# Substitutions in a nanobody designed against a BD-FAE-like protein

The target was a BD-FAE-like domain-containing protein from Bacilli, and the sequence used may be only one domain of it.

Target sequence: MKHSIAGSYHRIAYGEQEDQFGDLRVPEGIGPFPVAIVIHGGFWREKLKLDQMDQFSEALTAQGIATWNIEYRRVGQEGGGWPGTFLDTSQATDFLQTIKESYPIDLNRVVTIGHSAGGHLALWLAGRHRLPQTSILRKNDRPLGLKGAISLAGVCDLKLMYEVHQLRELVSGKNENPTRDLIGGSPSDFQSRYTEGSPIALLPIGIPMTLIHGSLDINVPVGITEEFEKAAKVAGDDITVHLISSSEHFKIVNPETTEWHAVLNETLKLLN

Starting nanobody (VHH): EVQLVESGGGLVQAGGSLRLSCVASGIDFSGSIMAWYRQPPGNERDWVATIQRFFKLDADSVKGRFTVSRDNAKNTLYLQMNSLEPEDTATYYCWDRKNNIWGQGTLVTVSS

Co-folded model of the target and the binder:
Amino acid sequence: MKHSIAGSYHRIAYGEQEDQFGDLRVPEGIGPFPVAIVIHGGFWREKLKLDQMDQFSEALTAQGIATWNIEYRRVGQEGGGWPGTFLDTSQATDFLQTIKESYPIDLNRVVTIGHSAGGHLALWLAGRHRLPQTSILRKNDRPLGLKGAISLAGVCDLKLMYEVHQLRELVSGKNENPTRDLIGGSPSDFQSRYTEGSPIALLPIGIPMTLIHGSLDINVPVGITEEFEKAAKVAGDDITVHLISSSEHFKIVNPETTEWHAVLNETLKLLN
Amino acid sequence: EVQLVESGGGLVQAGGSLRLSCVASGIDFSGSIMAWYRQPPGNERDWVATIQRFFKLDADSVKGRFTVSRDNAKNTLYLQMNSLEPEDTATYYCWDRKNNIWGQGTLVTVSS
Repeated sequence: MKHSIAGSYHRIAYGEQEDQFGDLRVPEGIGPFPVAIVIHGGFWREKLKLDQMDQFSEALTAQGIATWNIEYRRVGQEGGGWPGTFLDTSQATDFLQTIKESYPIDLNRVVTIGHSAGGHLALWLAGRHRLPQTSILRKNDRPLGLKGAISLAGVCDLKLMYEVHQLRELVSGKNENPTRDLIGGSPSDFQSRYTEGSPIALLPIGIPMTLIHGSLDINVPVGITEEFEKAAKVAGDDITVHLISSSEHFKIVNPETTEWHAVLNETLKLLN
Repeated sequence: EVQLVESGGGLVQAGGSLRLSCVASGIDFSGSIMAWYRQPPGNERDWVATIQRFFKLDADSVKGRFTVSRDNAKNTLYLQMNSLEPEDTATYYCWDRKNNIWGQGTLVTVSS
């Protein structure tokens, strides 16, 4: 007989490095609960942390969804970028199998949901089974299966995003390309890293994907999501895309906005 | 050989609109980085707008008023200029980044 629990909050390490942890928020009620793996953005850099998604995670948890809001090593940290950023998100995802031993979560109903650079990682995690057998990103013998993935203004094509950053460098005169820094160089120098790290290059991914993107987004051009939708449909994937004509980069992760309703509805749909 | 030919300049009253065209030949247009610059009388060339594929950047001074676009089937770059001001008076040039080639320019004069 399972007892109803009060909601709870736990910071749990999934690895030995300082930033290899996540915040587990368990809803009030009777489990087992579905899980959303929440992945923050910040162009994969160390400056922004998982707390950018605290309010978002709390809002989902209030709806009966356990949230696993993860931190990961980022560019600027030892081991961050290639391959550590990717490996950490994989390790954090698969650590839910250990978390289940102590917390009332349902591993048959797990989705990833990420914002911006985190949206890239959310889709990438869904596609990691498509990696070549020789890939250094293919570390786990028993990867956790996902029921779906949600990208919120996400970078689903690293080669195209590299070009966006390159154009910004040209105009500004600054030497600043977050995609180059994530991968460790240009697409011409690191072709395999770009294909292994880009969700678009891993199609068909074979699990349902939902992309939500504001058309006024100046951080991640909405065209990246539009090109991904075309490619995913050609590949035969199950994809849903919401382009919100009056929205920009950040409203979609703020539970106090009207955009939140689409995010919540799509999350519940995929968890169903 | 790379060649860029601008057109569409002229005299217009403040508040008016013009559309500039730049026809390119001898380049791989669909993936190119192309830009509009302008040179006001007696001044240096100023950046106006840049486009690659679907991604556009524009200068703060023209944001919301000017729109760069392209038609790959016609190898043509456009600059739609709305709500023109006398300060927009300049010779407008298109530029192809890869070859560092400029067109001949087209003069826009905005009268008050």

Residues are numbered sequentially along each chain, without an antibody numbering scheme. The target site was largely helical and hydrophobic. It comprised L160, V164, L167, L170, V171, G223 and I224, the loop residue P221, and the charged E163, R168 and E227. The starting nanobody met it mainly through CDR2, with additional contacts from I33 in CDR1, framework W47 and R97 in CDR3.

All structures and binding changes here were predicted by a computational model, and none was measured. Each variant was made from, and compared with, the best design so far, called the template.

## 1. Q52K and F55W

Both substitutions were in CDR2. The nanobody's Q52 had rested against target L167, and its F55 against target V164, L167, R168 and P221.

Predicted binding by the Q52K/F55W variant trailed that of the template, and the pair was dropped. The variant could not be placed reliably on the target. Tryptophan may have been too bulky for the space phenylalanine filled, but the effects of the two substitutions could not be separated.

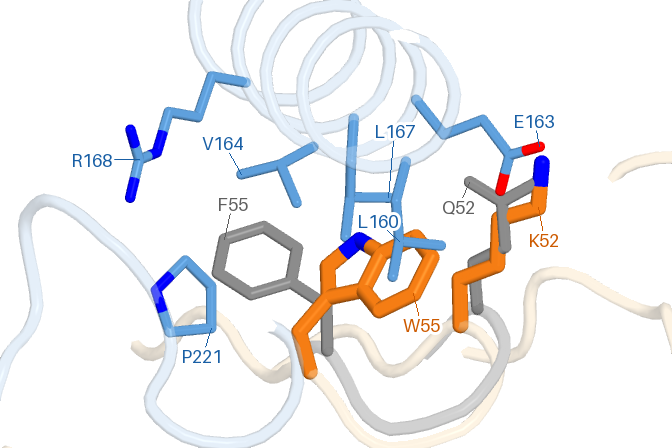
Q52K and F55W near target E163, V164, L167, R168 and P221, with old side chains in gray, new ones in orange and target residues in blue. In every panel, a dashed line is a polar contact in that particular model; the text counts only contacts that most of the models share.

## 2. T50A

T50, in CDR2, had touched target L167. Alanine removed its hydroxyl and a methyl group.

Basically, T50A left predicted binding where it was, so the template kept threonine. No dependable pose emerged, but the tie suggested that the threonine side chain contributed little in the starting design.

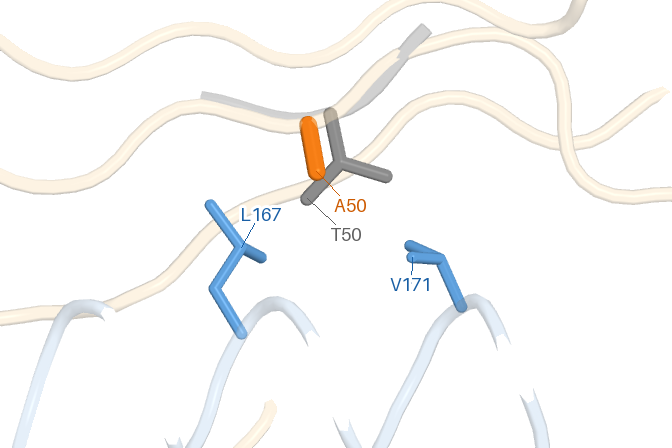
T50A beside target L167 and V171.

## 3. I33Y and F54Y

I33, in CDR1, had leaned on target L167. F54, in CDR2, had sat against target L160, P221, G223 and I224. Both became tyrosine.

Against the target, the I33Y/F54Y form was predicted to perform worse than the template, and it was set aside. Its binding geometry was uncertain. A large ring at 33 might have crowded the interface, or a hydroxyl at 54 might have been buried without a partner.

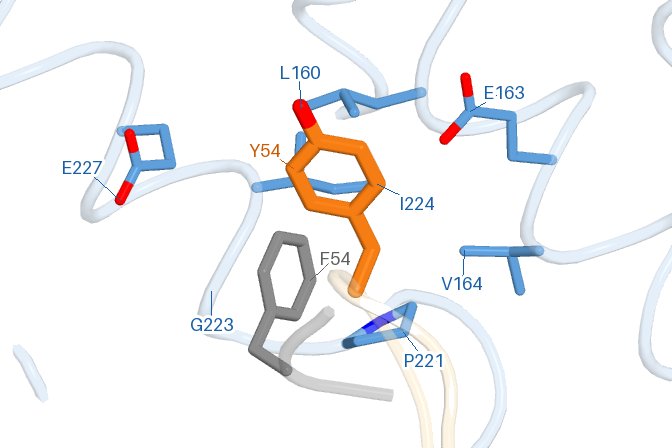
F54Y, laid onto the template's pose, with target residues including L160, P221, G223 and I224.

## 4. R53H

The nanobody's R53, in CDR2, had lain against target L160 and formed a salt bridge with target E163.

Built from the unchanged template, the R53H variant was the weaker predicted binder, and arginine stayed. The model gave no trustworthy placement. Histidine is shorter and mostly uncharged at neutral pH, so it probably could not replace arginine's pairing with the glutamate.

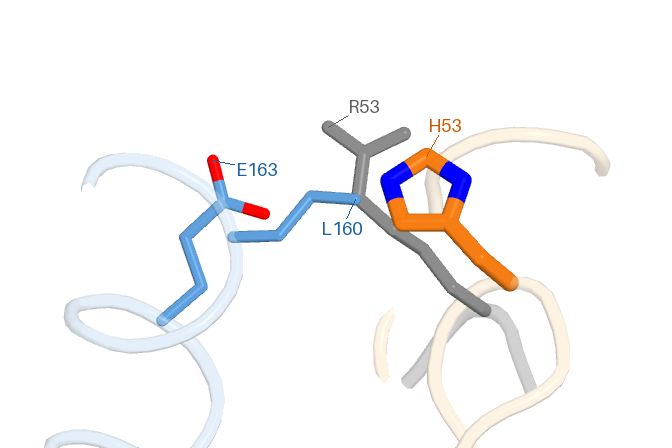
R53H beside target L160 and E163.

## 5. L57F

L57, in CDR2, had contacted target L167, R168 and V171. Phenylalanine put an aromatic ring in its place.

Predicted binding by the L57F variant surpassed that of the template, and it became the new template. F57 touched the same target residues, while the nanobody's T50 gained contact with target V171 and its F55 with target E163. The broader ring probably covered this stretch of helix more fully, and its neighbors may have settled closer as a result.

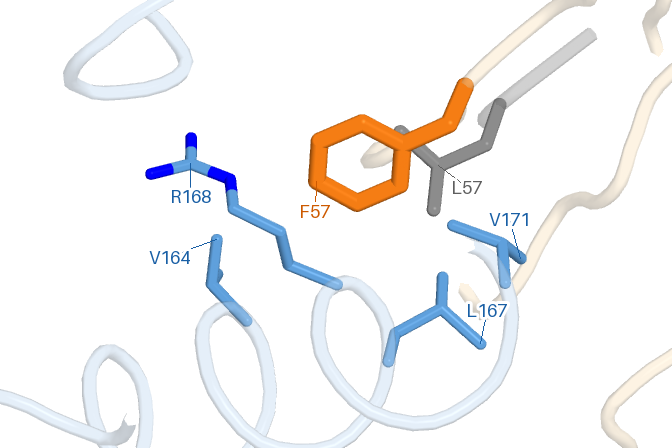
L57F with target V164, L167, R168 and V171.

## 6. T50Y

In the L57F template, the nanobody's T50 touched both L167 and V171 of the target. Here it became tyrosine.

T50Y pushed predicted binding sharply downward and was discarded. No clear pose was found. Since alanine had been tolerated earlier, the likeliest explanation was a lack of room for a large ring against the helix.

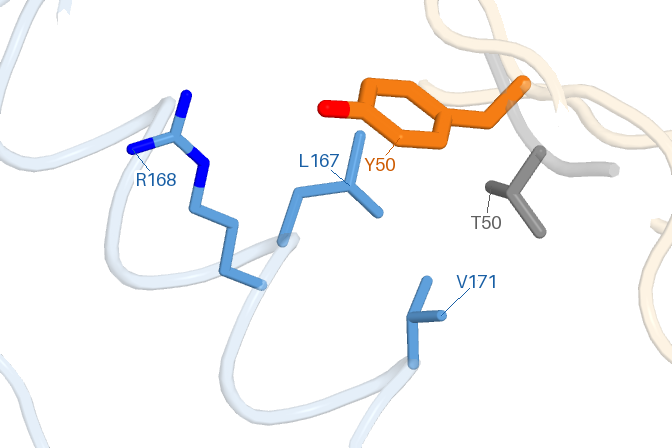
T50Y with target L167, R168 and V171.

## 7. I51V

I51, in CDR2, had only grazed target L167. Valine shortened it by one carbon.

The I51V form was predicted to perform far worse than the template, so isoleucine was retained. The variant had no well-defined placement, and the original contact did not explain so large a loss. I51 may have supported the shape of CDR2 from within the nanobody.

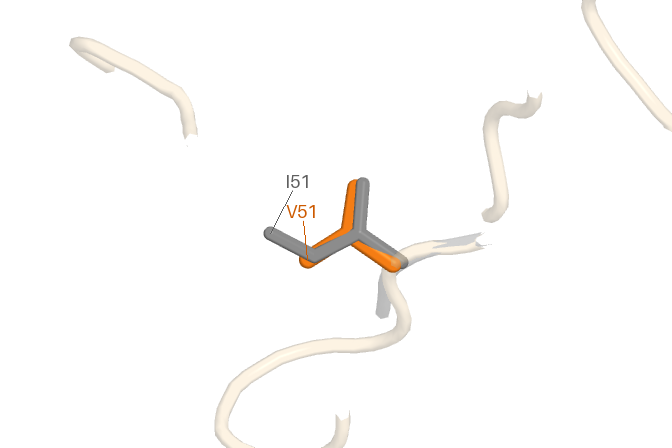
I51V laid onto the template's pose, with no target residue near enough to be drawn.

## 8. T50K

This variant replaced the nanobody's T50, which lay against target L167 and V171, with lysine.

Made from the L57F template, the T50K variant was by far the weaker predicted binder and was not kept. Its position on the target was unresolved. Lysine would have brought length and charge to a hydrophobic spot near the target's positive R168. Together with the alanine and tyrosine results, this suggested that position 50 needed a small side chain.

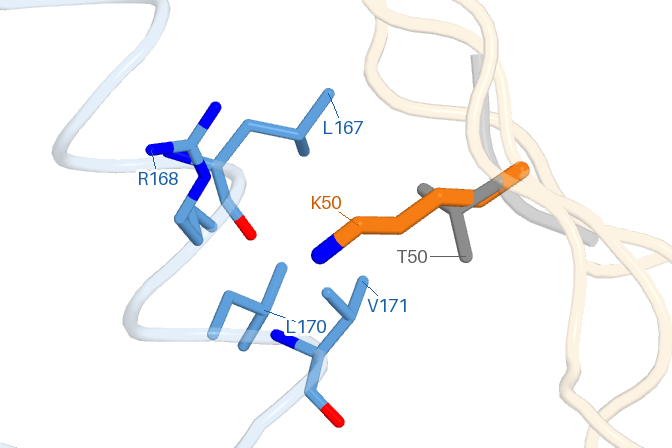
T50K, laid onto the template's pose, with target L167, R168, L170 and V171.

## 9. I51V and F54L

In CDR2, I51 had brushed target L167, while F54 in this template contacted target L160, P221, G223, I224 and E227. Both were given smaller hydrophobic side chains.

Predicted binding by the I51V/F54L variant fell far behind that of the template, which stayed in place. No convincing complex emerged. I51V had produced a large loss alone, so this result said little about leucine at 54, except that it did not rescue the variant.

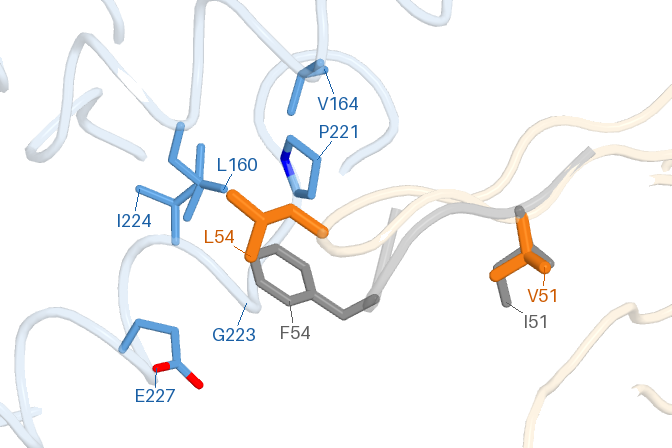
F54L and I51V, laid onto the template's pose, with target residues including L160, P221, G223, I224 and E227.

## 10. F54Y and R97Y

The nanobody's F54 had occupied the patch formed by target L160, P221, G223, I224 and E227. Its R97, in CDR3, had rested on target L170. Each was replaced by tyrosine.

The pair drove predicted binding steeply downward and was abandoned. The model could not settle on a pose. Both variants containing F54Y had now lost ground, which hinted that the hydroxyl was unwelcome, although each had carried a second substitution that could have been responsible.

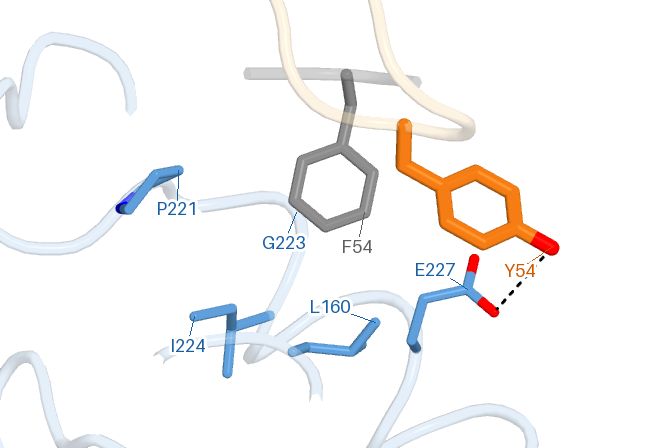
F54Y with target L160, P221, G223, I224 and E227.

## 11. K56S and F57Y

These substitutions were adjacent in CDR2. K56 had made no consistent contact with the target, whereas F57 had lain against target L167, R168 and V171.

Against the target, the K56S/F57Y form was predicted to perform better than the template, and both substitutions were carried forward. Y57 kept the ring's contacts and added a hydrogen bond to the backbone of target V164. S56 made no lasting contact either, and the nanobody's R53 regained its contact with target L160.

The hydrogen bond was a plausible source of the gain, because a hydroxyl with a partner can offset the cost of leaving water. An indirect contribution from K56S could not be excluded.

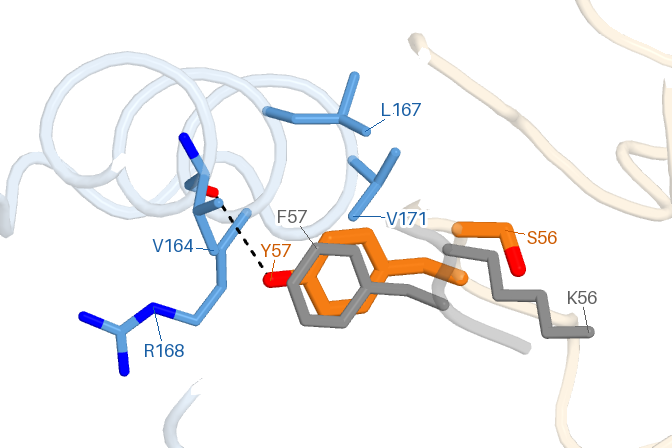
F57Y and K56S with target V164, L167, R168 and V171.

## 12. F54N

The nanobody's F54, which contacted target L160, P221, G223 and I224 in the updated template, was changed to asparagine.

The F54N variant was much the weaker predicted binder, and phenylalanine remained. Although no reliable pose was available, this substitution had been made alone, so the loss belonged to position 54. A small polar amide probably could not cover the nonpolar patch as the ring had.

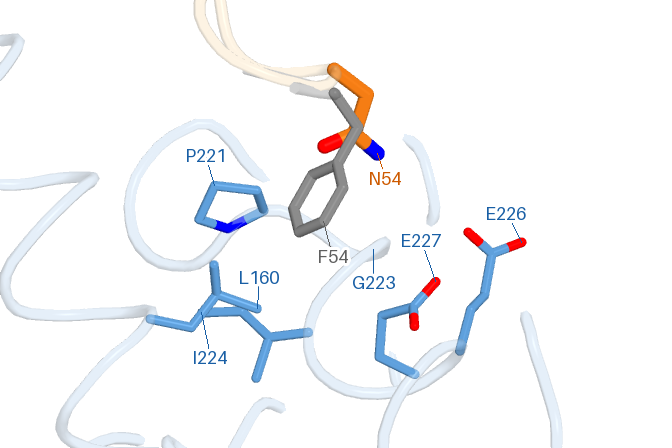
F54N, laid onto the template's pose, with target residues including L160, P221, G223 and I224.

## 13. Q52K

The nanobody's Q52 still touched target L167. Lysine was tried again, this time alone and in the template carrying S56 and Y57.

Predicted binding by the Q52K variant exceeded that of the template, and it took over that role. K52 kept the contact with target L167 and formed a salt bridge with target E163. Lysine likely suited the spot because its hydrocarbon stem could lie on the leucine while its charged tip reached the glutamate.

This cast suspicion on F55W in variant 1, though the templates differed and F55W had not been tested alone.

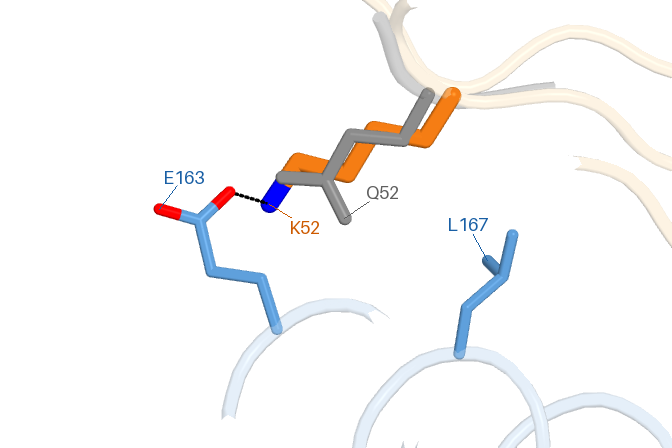
Q52K beside target E163 and L167.

## 14. K52L

The nanobody's K52, paired with target E163 and resting on target L167, became leucine.

K52L sent predicted binding far downward, so lysine was kept. The variant's orientation remained doubtful. Leucine could offer hydrophobic contact but no salt bridge, which supported the idea that the charge mattered.

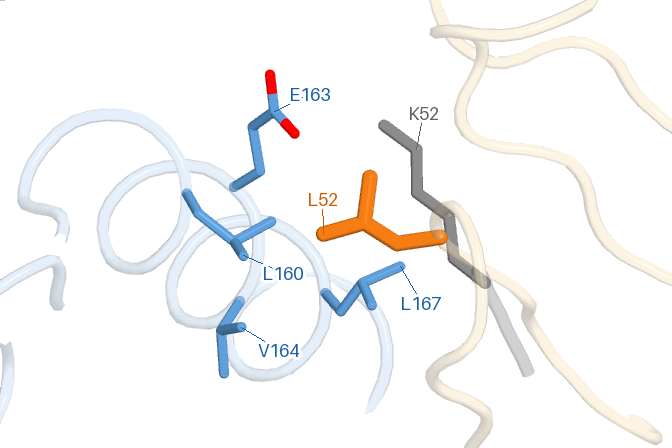
K52L with target L160, E163, V164 and L167.

## 15. K52G and R97L

In CDR2, K52 had engaged target E163 and L167. In CDR3, R97 had touched target L170. They became glycine and leucine, respectively.

The K52G/R97L form was predicted to perform much worse than the template and was not adopted. No credible pose was obtained. Glycine removed the side chain that made the salt bridge and may have loosened CDR2, but the share due to R97L was unknown.

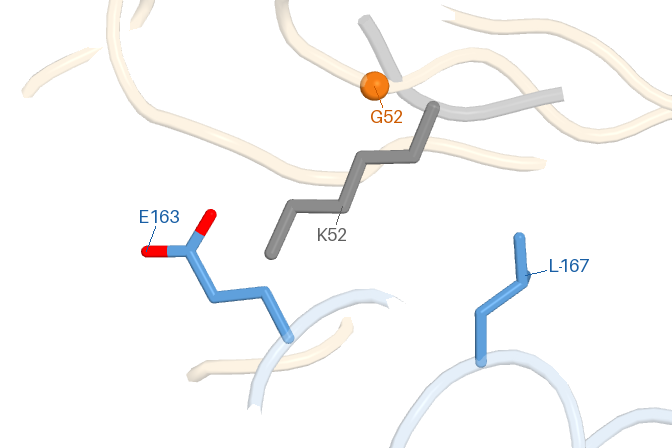
K52G beside target E163 and L167.

## The resulting design and what the target favored

The best design overall was variant 13, which differed from the start by Q52K, K56S and L57Y. It was predicted to bind far better than the starting nanobody, with moderate confidence in the modelled interface.

Final sequence: EVQLVESGGGLVQAGGSLRLSCVASGIDFSGSIMAWYRQPPGNERDWVATIKRFFSYDADSVKGRFTVSRDNAKNTLYLQMNSLEPEDTATYYCWDRKNNIWGQGTLVTVSS

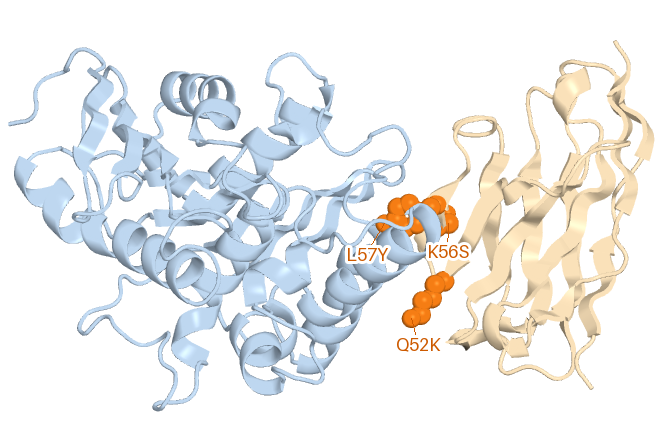
The whole final complex, with the target in pale blue, the nanobody in pale orange and the side chains that differ from the start as orange spheres.

The predictions favored an interface carried by CDR2, with aromatic rings on the hydrophobic surface and positive charges at 52 and 53, where lysine and arginine paired with target E163. Phenylalanine at 54 covered target L160, P221, G223 and I224, and phenylalanine at 55 lay on target E163, V164, L167 and P221. Position 57 favored a ring against target L167, R168 and V171, with tyrosine also reaching the backbone of target V164. The nanobody's I33, W47 and R97 supplied further contacts around target L167, L170 and V171, though none was varied alone.

The predictions also favored a small residue at nanobody position 50 and isoleucine at 51. They argued against bulk or a long charged side chain at 50, shortening 51, placing a small polar residue at 54, and giving up either positive charge facing target E163.